The surface this nanobody covers is formed by the N-terminal strand and two helices of a RelE/ParE family toxin, from a type II toxin-antitoxin system of a Flavobacteriales bacterium. All structures and binding effects here are computed, not measured, and may be mistaken.

Target: MTLEVSTSARQRLLGIWKRIRDGSSVERAEKVEERLLLRANELLAEPLKGPPEPHLAELNEGHRFLLLGRYKIIYRIIGEVIHITDFFDTKQHPSRMRG

Starting nanobody, numbered sequentially: QVQLVESGGGLVQAGGSLRLSCGASGTGFILEEMGWYRQASGKQRELVASIDSLGETKYADSVKGRFTISRDNAKNTVYLQMNSLKPEDTAVYYCKATFLTARGDIDYWGQGTQVTVSS

A model of the two together, with the target as the first chain:
């Protein structure tokens, strides 16, 4: 199993980092980034750990999520690859969630 | 922090084989690509082989059919199987790993391991 982070998810991660940096500090932004990426790496050992994501169920593409505080890590599995499709801030409307 | 530990270099006769390994230790980032580069005395460092998170591989033309890159995701380790070695393969071989961060990709390099192929 490997992890692949989509272009959209990379942009979301950068957005989260910048918002925390501007609202708090670079040090806080780096700590949250580290925790998000560590949480995502857990999927390498336990790919089915996250439950199905109900806000993306209509896509019928097998999206799952992990929680870290107010953030969701949205992913799906295709073959031997775990695709991270979003780092979603749950304070945002669910329609912004990417699959 | 990420650290790369290379092993498997050494002296070998032409026609022989070596297997290089590079283990990434440390956590906190997502590994996107690993590869091997080499630098012969008086030459520029060149790509030998790489493998990305999708399993796609690249090889230098000079090593195709002789070298194979593979990856053990459970150990965060890549291997370079070098068969049918030639004196022109003599070089310092460097492991490179590329990690994703929020701010973009970060490359880490190993210290290098010497491969010497005698005729």
């Amino acid at each position: 199993m490997t992890l692949e982070v989509s272009t959209s998810a990379r942009q979301r991660l950068l957005g989260i980092w910048k918002r925390i940096r501007d609202g708090s500090s670079v040090e806080r932004a780096e700590k949250v980034e580290e925790r998000l990426l560590l949480r995502a790496n857990e999927l390498l050992a336990e790919p089915l750990k996250g439950p199905p994501e109900p806000h993306l169920a209509e896509l019928n593409e097998g999206h799952r999520f992990l929680l870290l505080g107010r953030y969701k890590i949205i992913y799906r599995i295709i073959g031997e690859v775990i695709h991270i499709t979003d780092f979603f801030d749950t304070k945002q409307h669910p329609s912004r969630m990417r699959g | 922090q990420v650290q790369l530990v290379e092993s498997g270099g050494g002296l070998v006769q032409a026609g022989g084989s070596l297997r290089l390994s590079c283990g990434a230790s440390g956590t906190g980032f997502i590994l996107e690509e690993m590869g091997w580069y080499r630098q012969a005395s008086g030459k520029q460092r060149e790509l030998v082989a790489s493998i990305d998170s999708l399993g796609e591989t690249k090889y230098a033309d000079s090593v195709k059919g002789r070298f194979t890159i593979s990856r053990d995701n459970a150990k965060n380790t890549v291997y370079l199987q070098m068969n049918s070695l030639k004196p022109e393969d003599t070089a310092v071989y460097y492991c490179k790993a590329t990690f994703l961060t929020a701010r973009g990709d970060i490359d880490y390099w190993g210290q290098g391991t010497q491969v010497t192929v005698s005729s």

At the start, the binder's CDR1 sets I30 against target L3, V5 and L37, while CDR2 lies along the strand. CDR3 reaches target L13 and W17, and binder E32 and D105 both pair with target R10. Each variant is made from the best design so far, the template.

## T101→H/A102→I/D105→Q

Upon T101→H/A102→I/D105→Q, the complex is predicted to form less readily. In the template's CDR3, T101 grazes the target, A102 fits against target L13, W17 and E33, and D105 pairs with target R10. Crowding or the lost charge could be responsible, but the variant has no reliable pose to inspect.

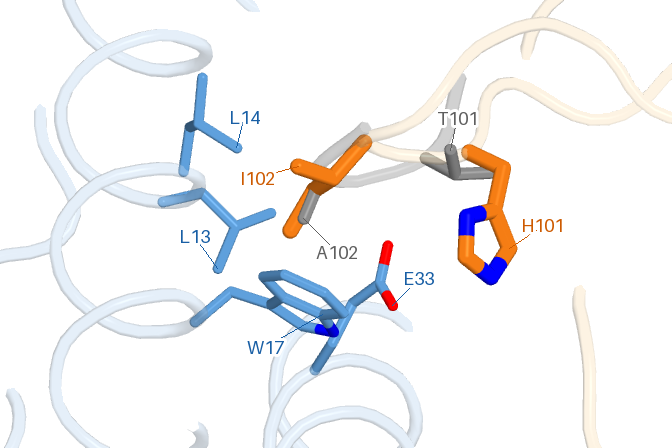
A102→I and T101→H, old side chains gray and new ones orange, with target L13, L14, W17 and E33 in blue. Only one of the repeated predictions is pictured each time, with dashes for its possible hydrogen bonds; some don't hold up in repeat predictions, and the text doesn't count them.

## G28→P/R103→G

What G28→P/R103→G produces is weaker predicted binding. Glycine removes the CDR3 side chain that lies on target W17 and pairs with E30, while proline restricts the CDR1 backbone near target L37 and L38. Either might hurt, and the variant cannot be placed confidently.

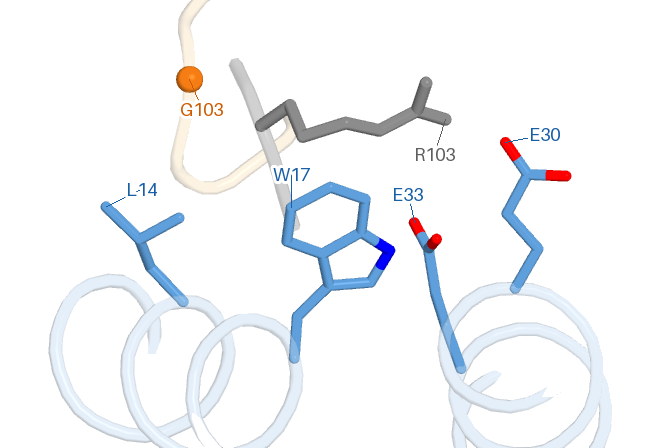
R103→G, laid onto the template's pose, near target W17 and E30.

## G55→H

G55→H is expected to raise affinity for the target. This CDR2 glycine makes no steady contact, whereas histidine hydrogen-bonds to target T2. The added bond to the strand seems to outweigh the loss of binder L54's contact with target V81. H55 is carried forward.

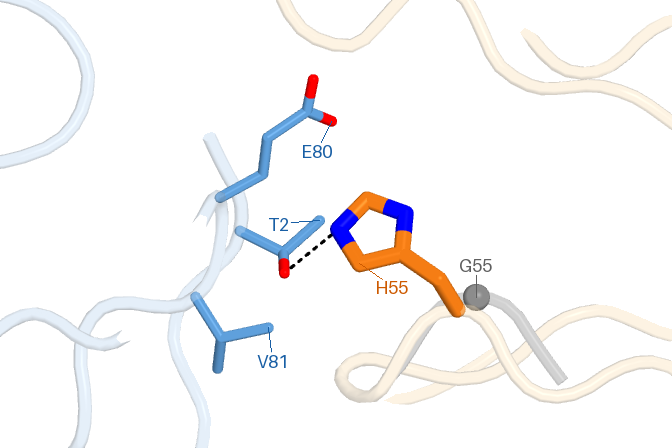
G55→H beside target T2, E80 and V81.

## F29→L/E32→Q

When introduced into CDR1, F29→L/E32→Q improves modelled binding. Leucine keeps the backbone hydrogen bond to target N41, and glutamine trades the salt bridge with target R10 for a hydrogen bond. Binder S53 also gains a hydrogen bond to target E4, perhaps through a small adjustment in fit. Neither mutation can be credited alone, and both enter the template.

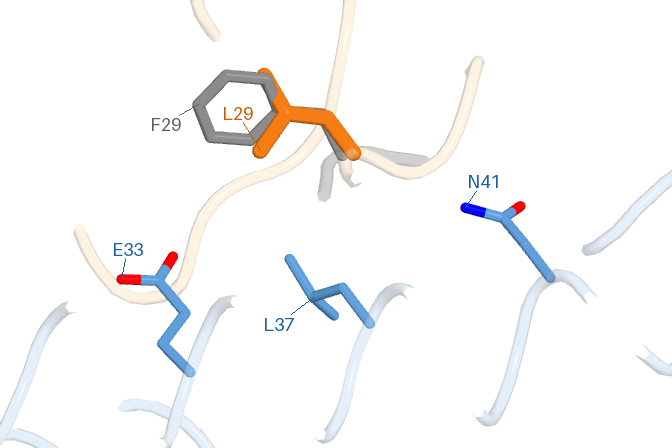
F29→L with target E33, L37 and N41.

## L29→I/I30→S

If L29→I/I30→S goes ahead, the template is predicted to remain by far the better binder. No dependable pose emerges. Serine is probably too small and polar to replace I30 against target L3, V5 and L37, though a β-branched residue 29 might also disturb the backbone bond to target N41.

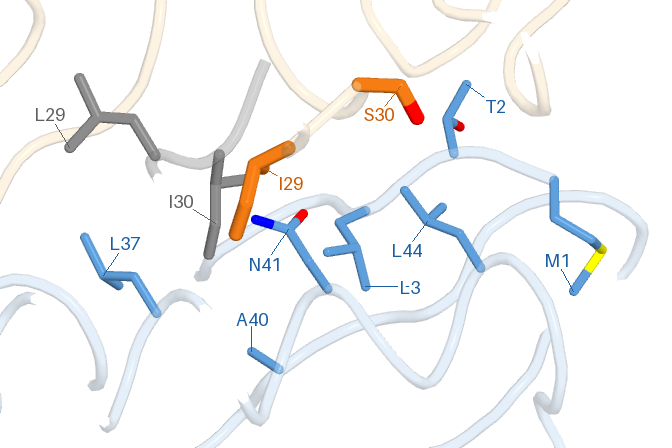
I30→S and L29→I, laid onto the template's pose, with target L3, L37 and N41.

## H55→S/L100→V/D105→W

With H55→S/L100→V/D105→W, predicted binding worsens sharply. Serine loses the hold on target T2, while valine still touches target V5 and R10. Tryptophan lies against R10 but cannot form a salt bridge, and binder Q32 leaves that arginine for the backbone of target L3. A new backbone bond from binder A102 to R10 apparently fails to make up for these losses.

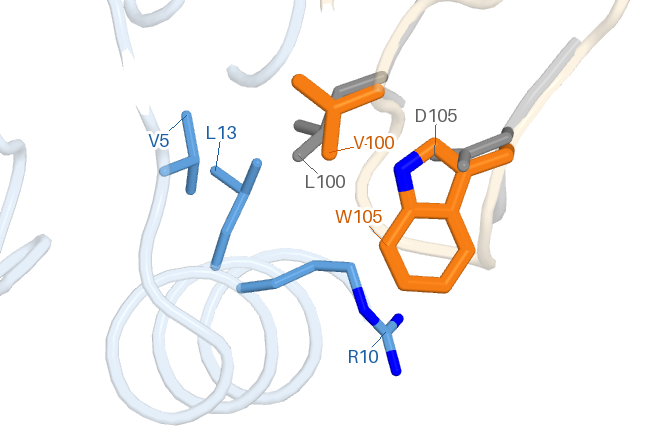
L100→V and D105→W with target V5, R10 and L13.

## G28→M/S53→G/R103→F

Upon G28→M/S53→G/R103→F, the modelled complex forms far less readily, and its geometry is uncertain. Glycine lacks the hydroxyl that S53 offers target E4. Phenylalanine could in principle lie on target W17, but cannot pair with E30. These changes obscure whatever methionine does in CDR1.

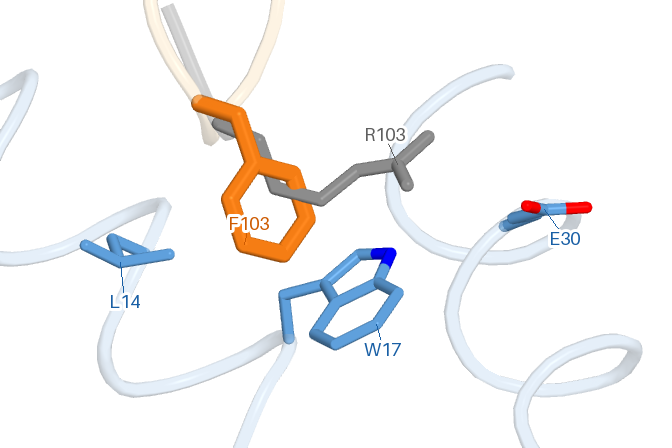
R103→F with target L14, W17 and E30.

## L29→F/R103→Y

What L29→F/R103→Y produces is much weaker predicted binding, without a trustworthy pose. Phenylalanine at 29 already supports the backbone bond to target N41 in the starting design, so suspicion falls more on tyrosine. Arginine offers both a flat surface to target W17 and a charge to E30, and a neutral ring supplies only the first.

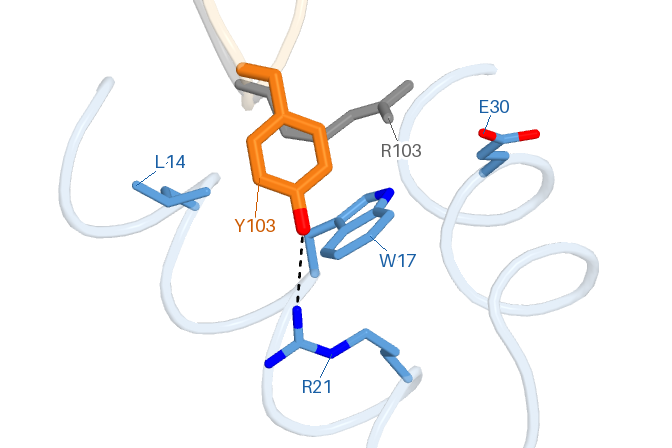
R103→Y with target W17, R21 and E30.

## L100→Y/A102→I

L100→Y/A102→I is expected to lower affinity greatly. Tyrosine keeps leucine's contacts with target V5 and R10 and adds L13 and L37, while isoleucine retains those of alanine. However, binder R103 comes off target W17. The extra bulk may displace CDR3, so touching more residues need not mean fitting better.

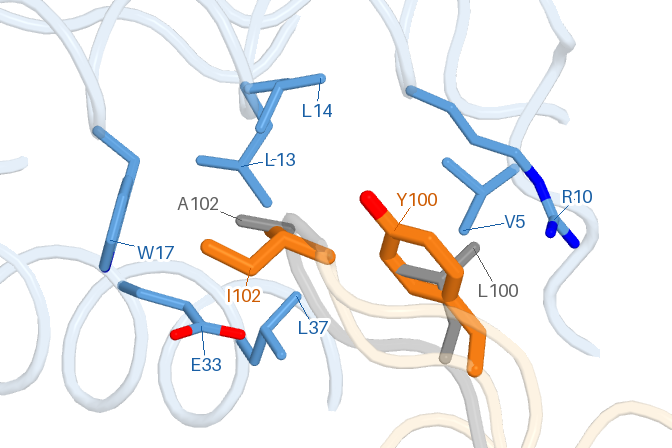
A102→I and L100→Y with target V5, R10, L13, W17 and L37.

## T27→Y/L31→D

When introduced into CDR1, T27→Y/L31→D severely impairs computed binding and leaves the pose unresolved. T27 only brushes target L38, as L31 does target L3, so the contacts do not explain a loss this large. A charge near the hydrophobic patch or an altered loop shape might contribute.

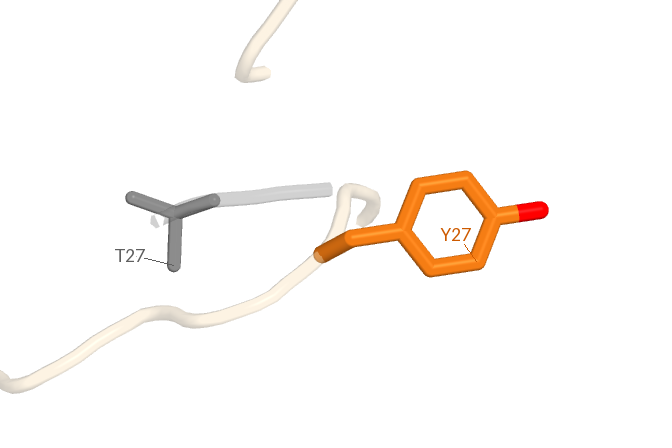
T27→Y, laid onto the template's pose, with no target residue close enough to draw.

## S53→L/R103→E

If S53→L/R103→E is made, the template is expected to bind far better than the variant, whose placement is unclear. Leucine cannot reproduce serine's side-chain bond to target E4, and glutamate would put a negative charge near target E30. Both plausibly suit these acidic spots poorly.

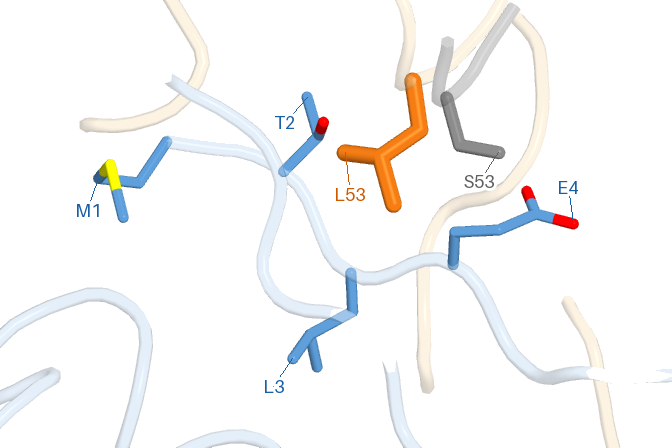
S53→L, laid onto the template's pose, beside target M1, T2, L3 and E4.

## Q32→N/L54→E

For Q32→N/L54→E, the predicted consequence is much worse binding. Asparagine may be too short to reach target R10 as glutamine does, and the CDR2 glutamate could repel target E4, where leucine rests. Without a credible pose, both ideas remain conjecture.

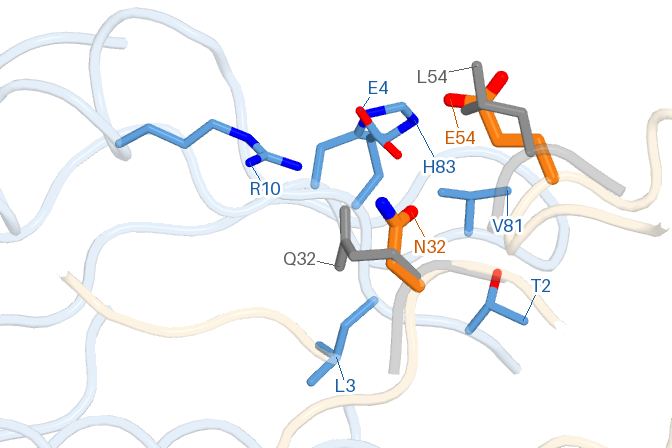
L54→E and Q32→N, laid onto the template's pose, with target E4, R10, V81 and H83.

## G28→F/E33→R/D105→E

Upon G28→F/E33→R/D105→E, the complex is predicted to form more readily. Where glycine only skims the helix, F28 lies across target E33, E34, L37 and L38, with a backbone hydrogen bond to N41. The binder's own residue 33 makes no steady contact before or after, and E105 preserves the salt bridge with target R10. The ring's packing is the likeliest source of the gain, although it is not tested alone. All three mutations join the template.

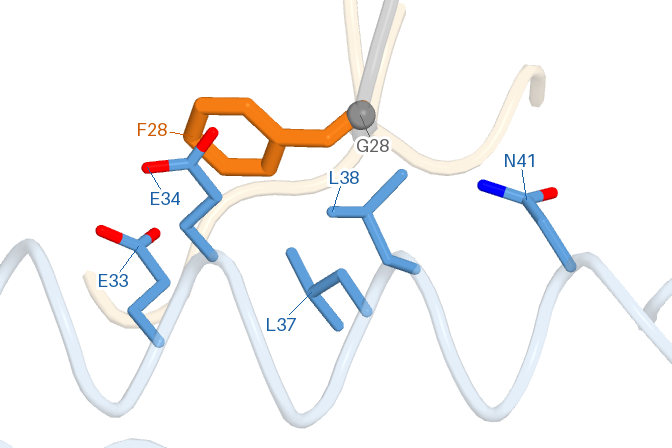
G28→F with target E33, E34, L37, L38 and N41.

## F28→G/H55→G

What F28→G/H55→G produces is weaker modelled binding. Residue 28 keeps its backbone bond to target N41 but no longer covers the helix, and residue 55 lets go of target T2. This fits the earlier gains at both positions without separating their contributions.

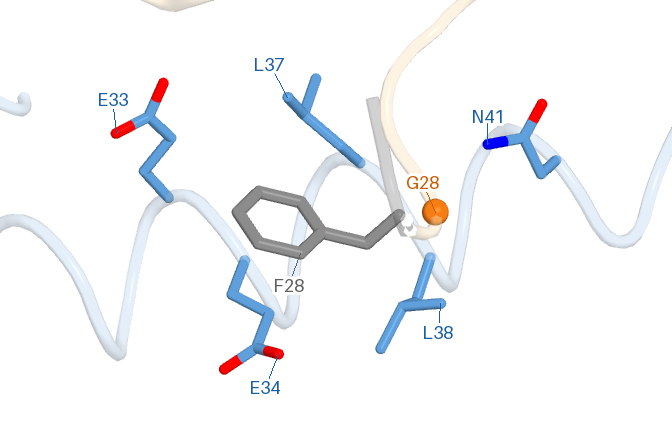
F28→G with target E33, E34, L37, L38 and N41.

## F28→V/L100→M/E105→Q

F28→V/L100→M/E105→Q is expected to lower affinity steeply, and yields no convincing pose. Valine would cover less of the helix around target L37, methionine puts a more flexible chain against target V5, and glutamine removes the charge facing target R10. Any of these could contribute.

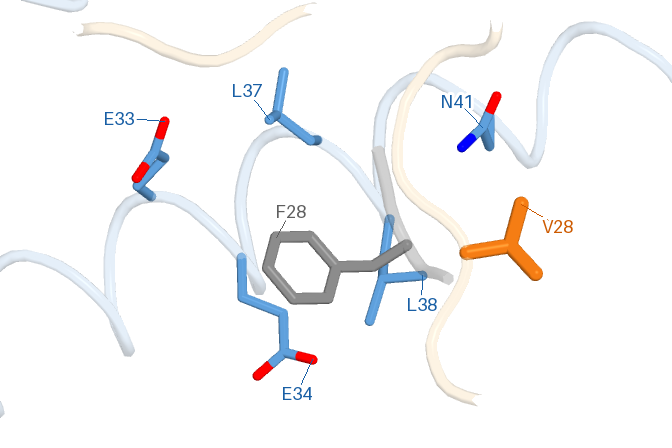
F28→V with target E33, E34, L37, L38 and N41.

## I30→F/L100→V

When introduced into the template, I30→F/L100→V greatly impairs predicted binding, and the binder cannot be positioned reliably. Both original residues touch target V5. Since V100 keeps its contacts in an earlier, also unfavorable variant, the stronger suspect is phenylalanine, which may be too bulky for the space among target L3, V5 and L37.

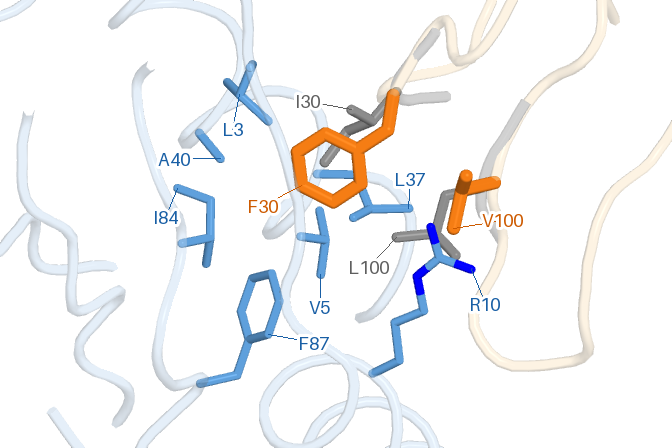
I30→F and L100→V with target L3, V5, R10 and L37.

## The resulting design

The best design carries G28→F/F29→L/E32→Q/E33→R/G55→H/D105→E. It is predicted to bind far better than the starting nanobody, with a confidently modelled interface.

Final sequence: QVQLVESGGGLVQAGGSLRLSCGASGTFLILQRMGWYRQASGKQRELVASIDSLHETKYADSVKGRFTISRDNAKNTVYLQMNSLKPEDTAVYYCKATFLTARGEIDYWGQGTQVTVSS

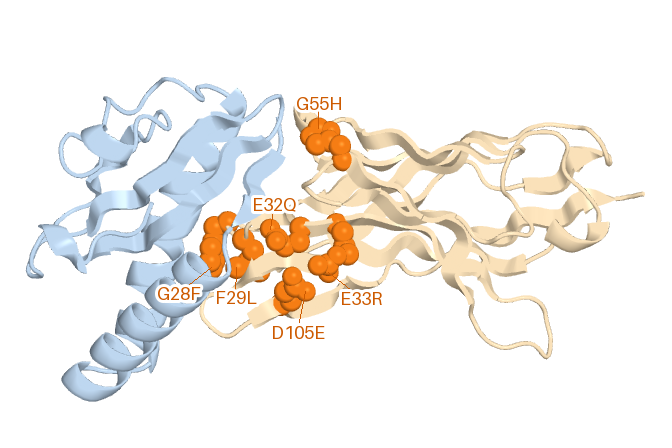
The final complex, with the target pale blue, the binder pale orange and side chains that differ from the start as orange spheres.

In CDR1, the predictions favor an aromatic ring at 28 over target L37 and L38, isoleucine at 30 against target L3, V5 and L37, and backbone bonds from 28 and 29 to target N41. Along the strand, they favor hydrogen-bonding side chains, S53 for target E4 and H55 for target T2, with nonpolar L54 between them. Target R10 appears best served by an acid at binder 105, together with polar Q32 and aliphatic L100. Near target W17, the preference is for small A102 and for R103, which keeps its packing in the final model although its salt bridge to target E30 is no longer seen.

The predictions argue against extra bulk at binder 30, 100 and 102, a small polar residue at 30, acids facing target E4 or E30, replacing R103, and neutralizing 105. Each of these cautions comes from mutations made in combination, so the blame at any single position remains an inference.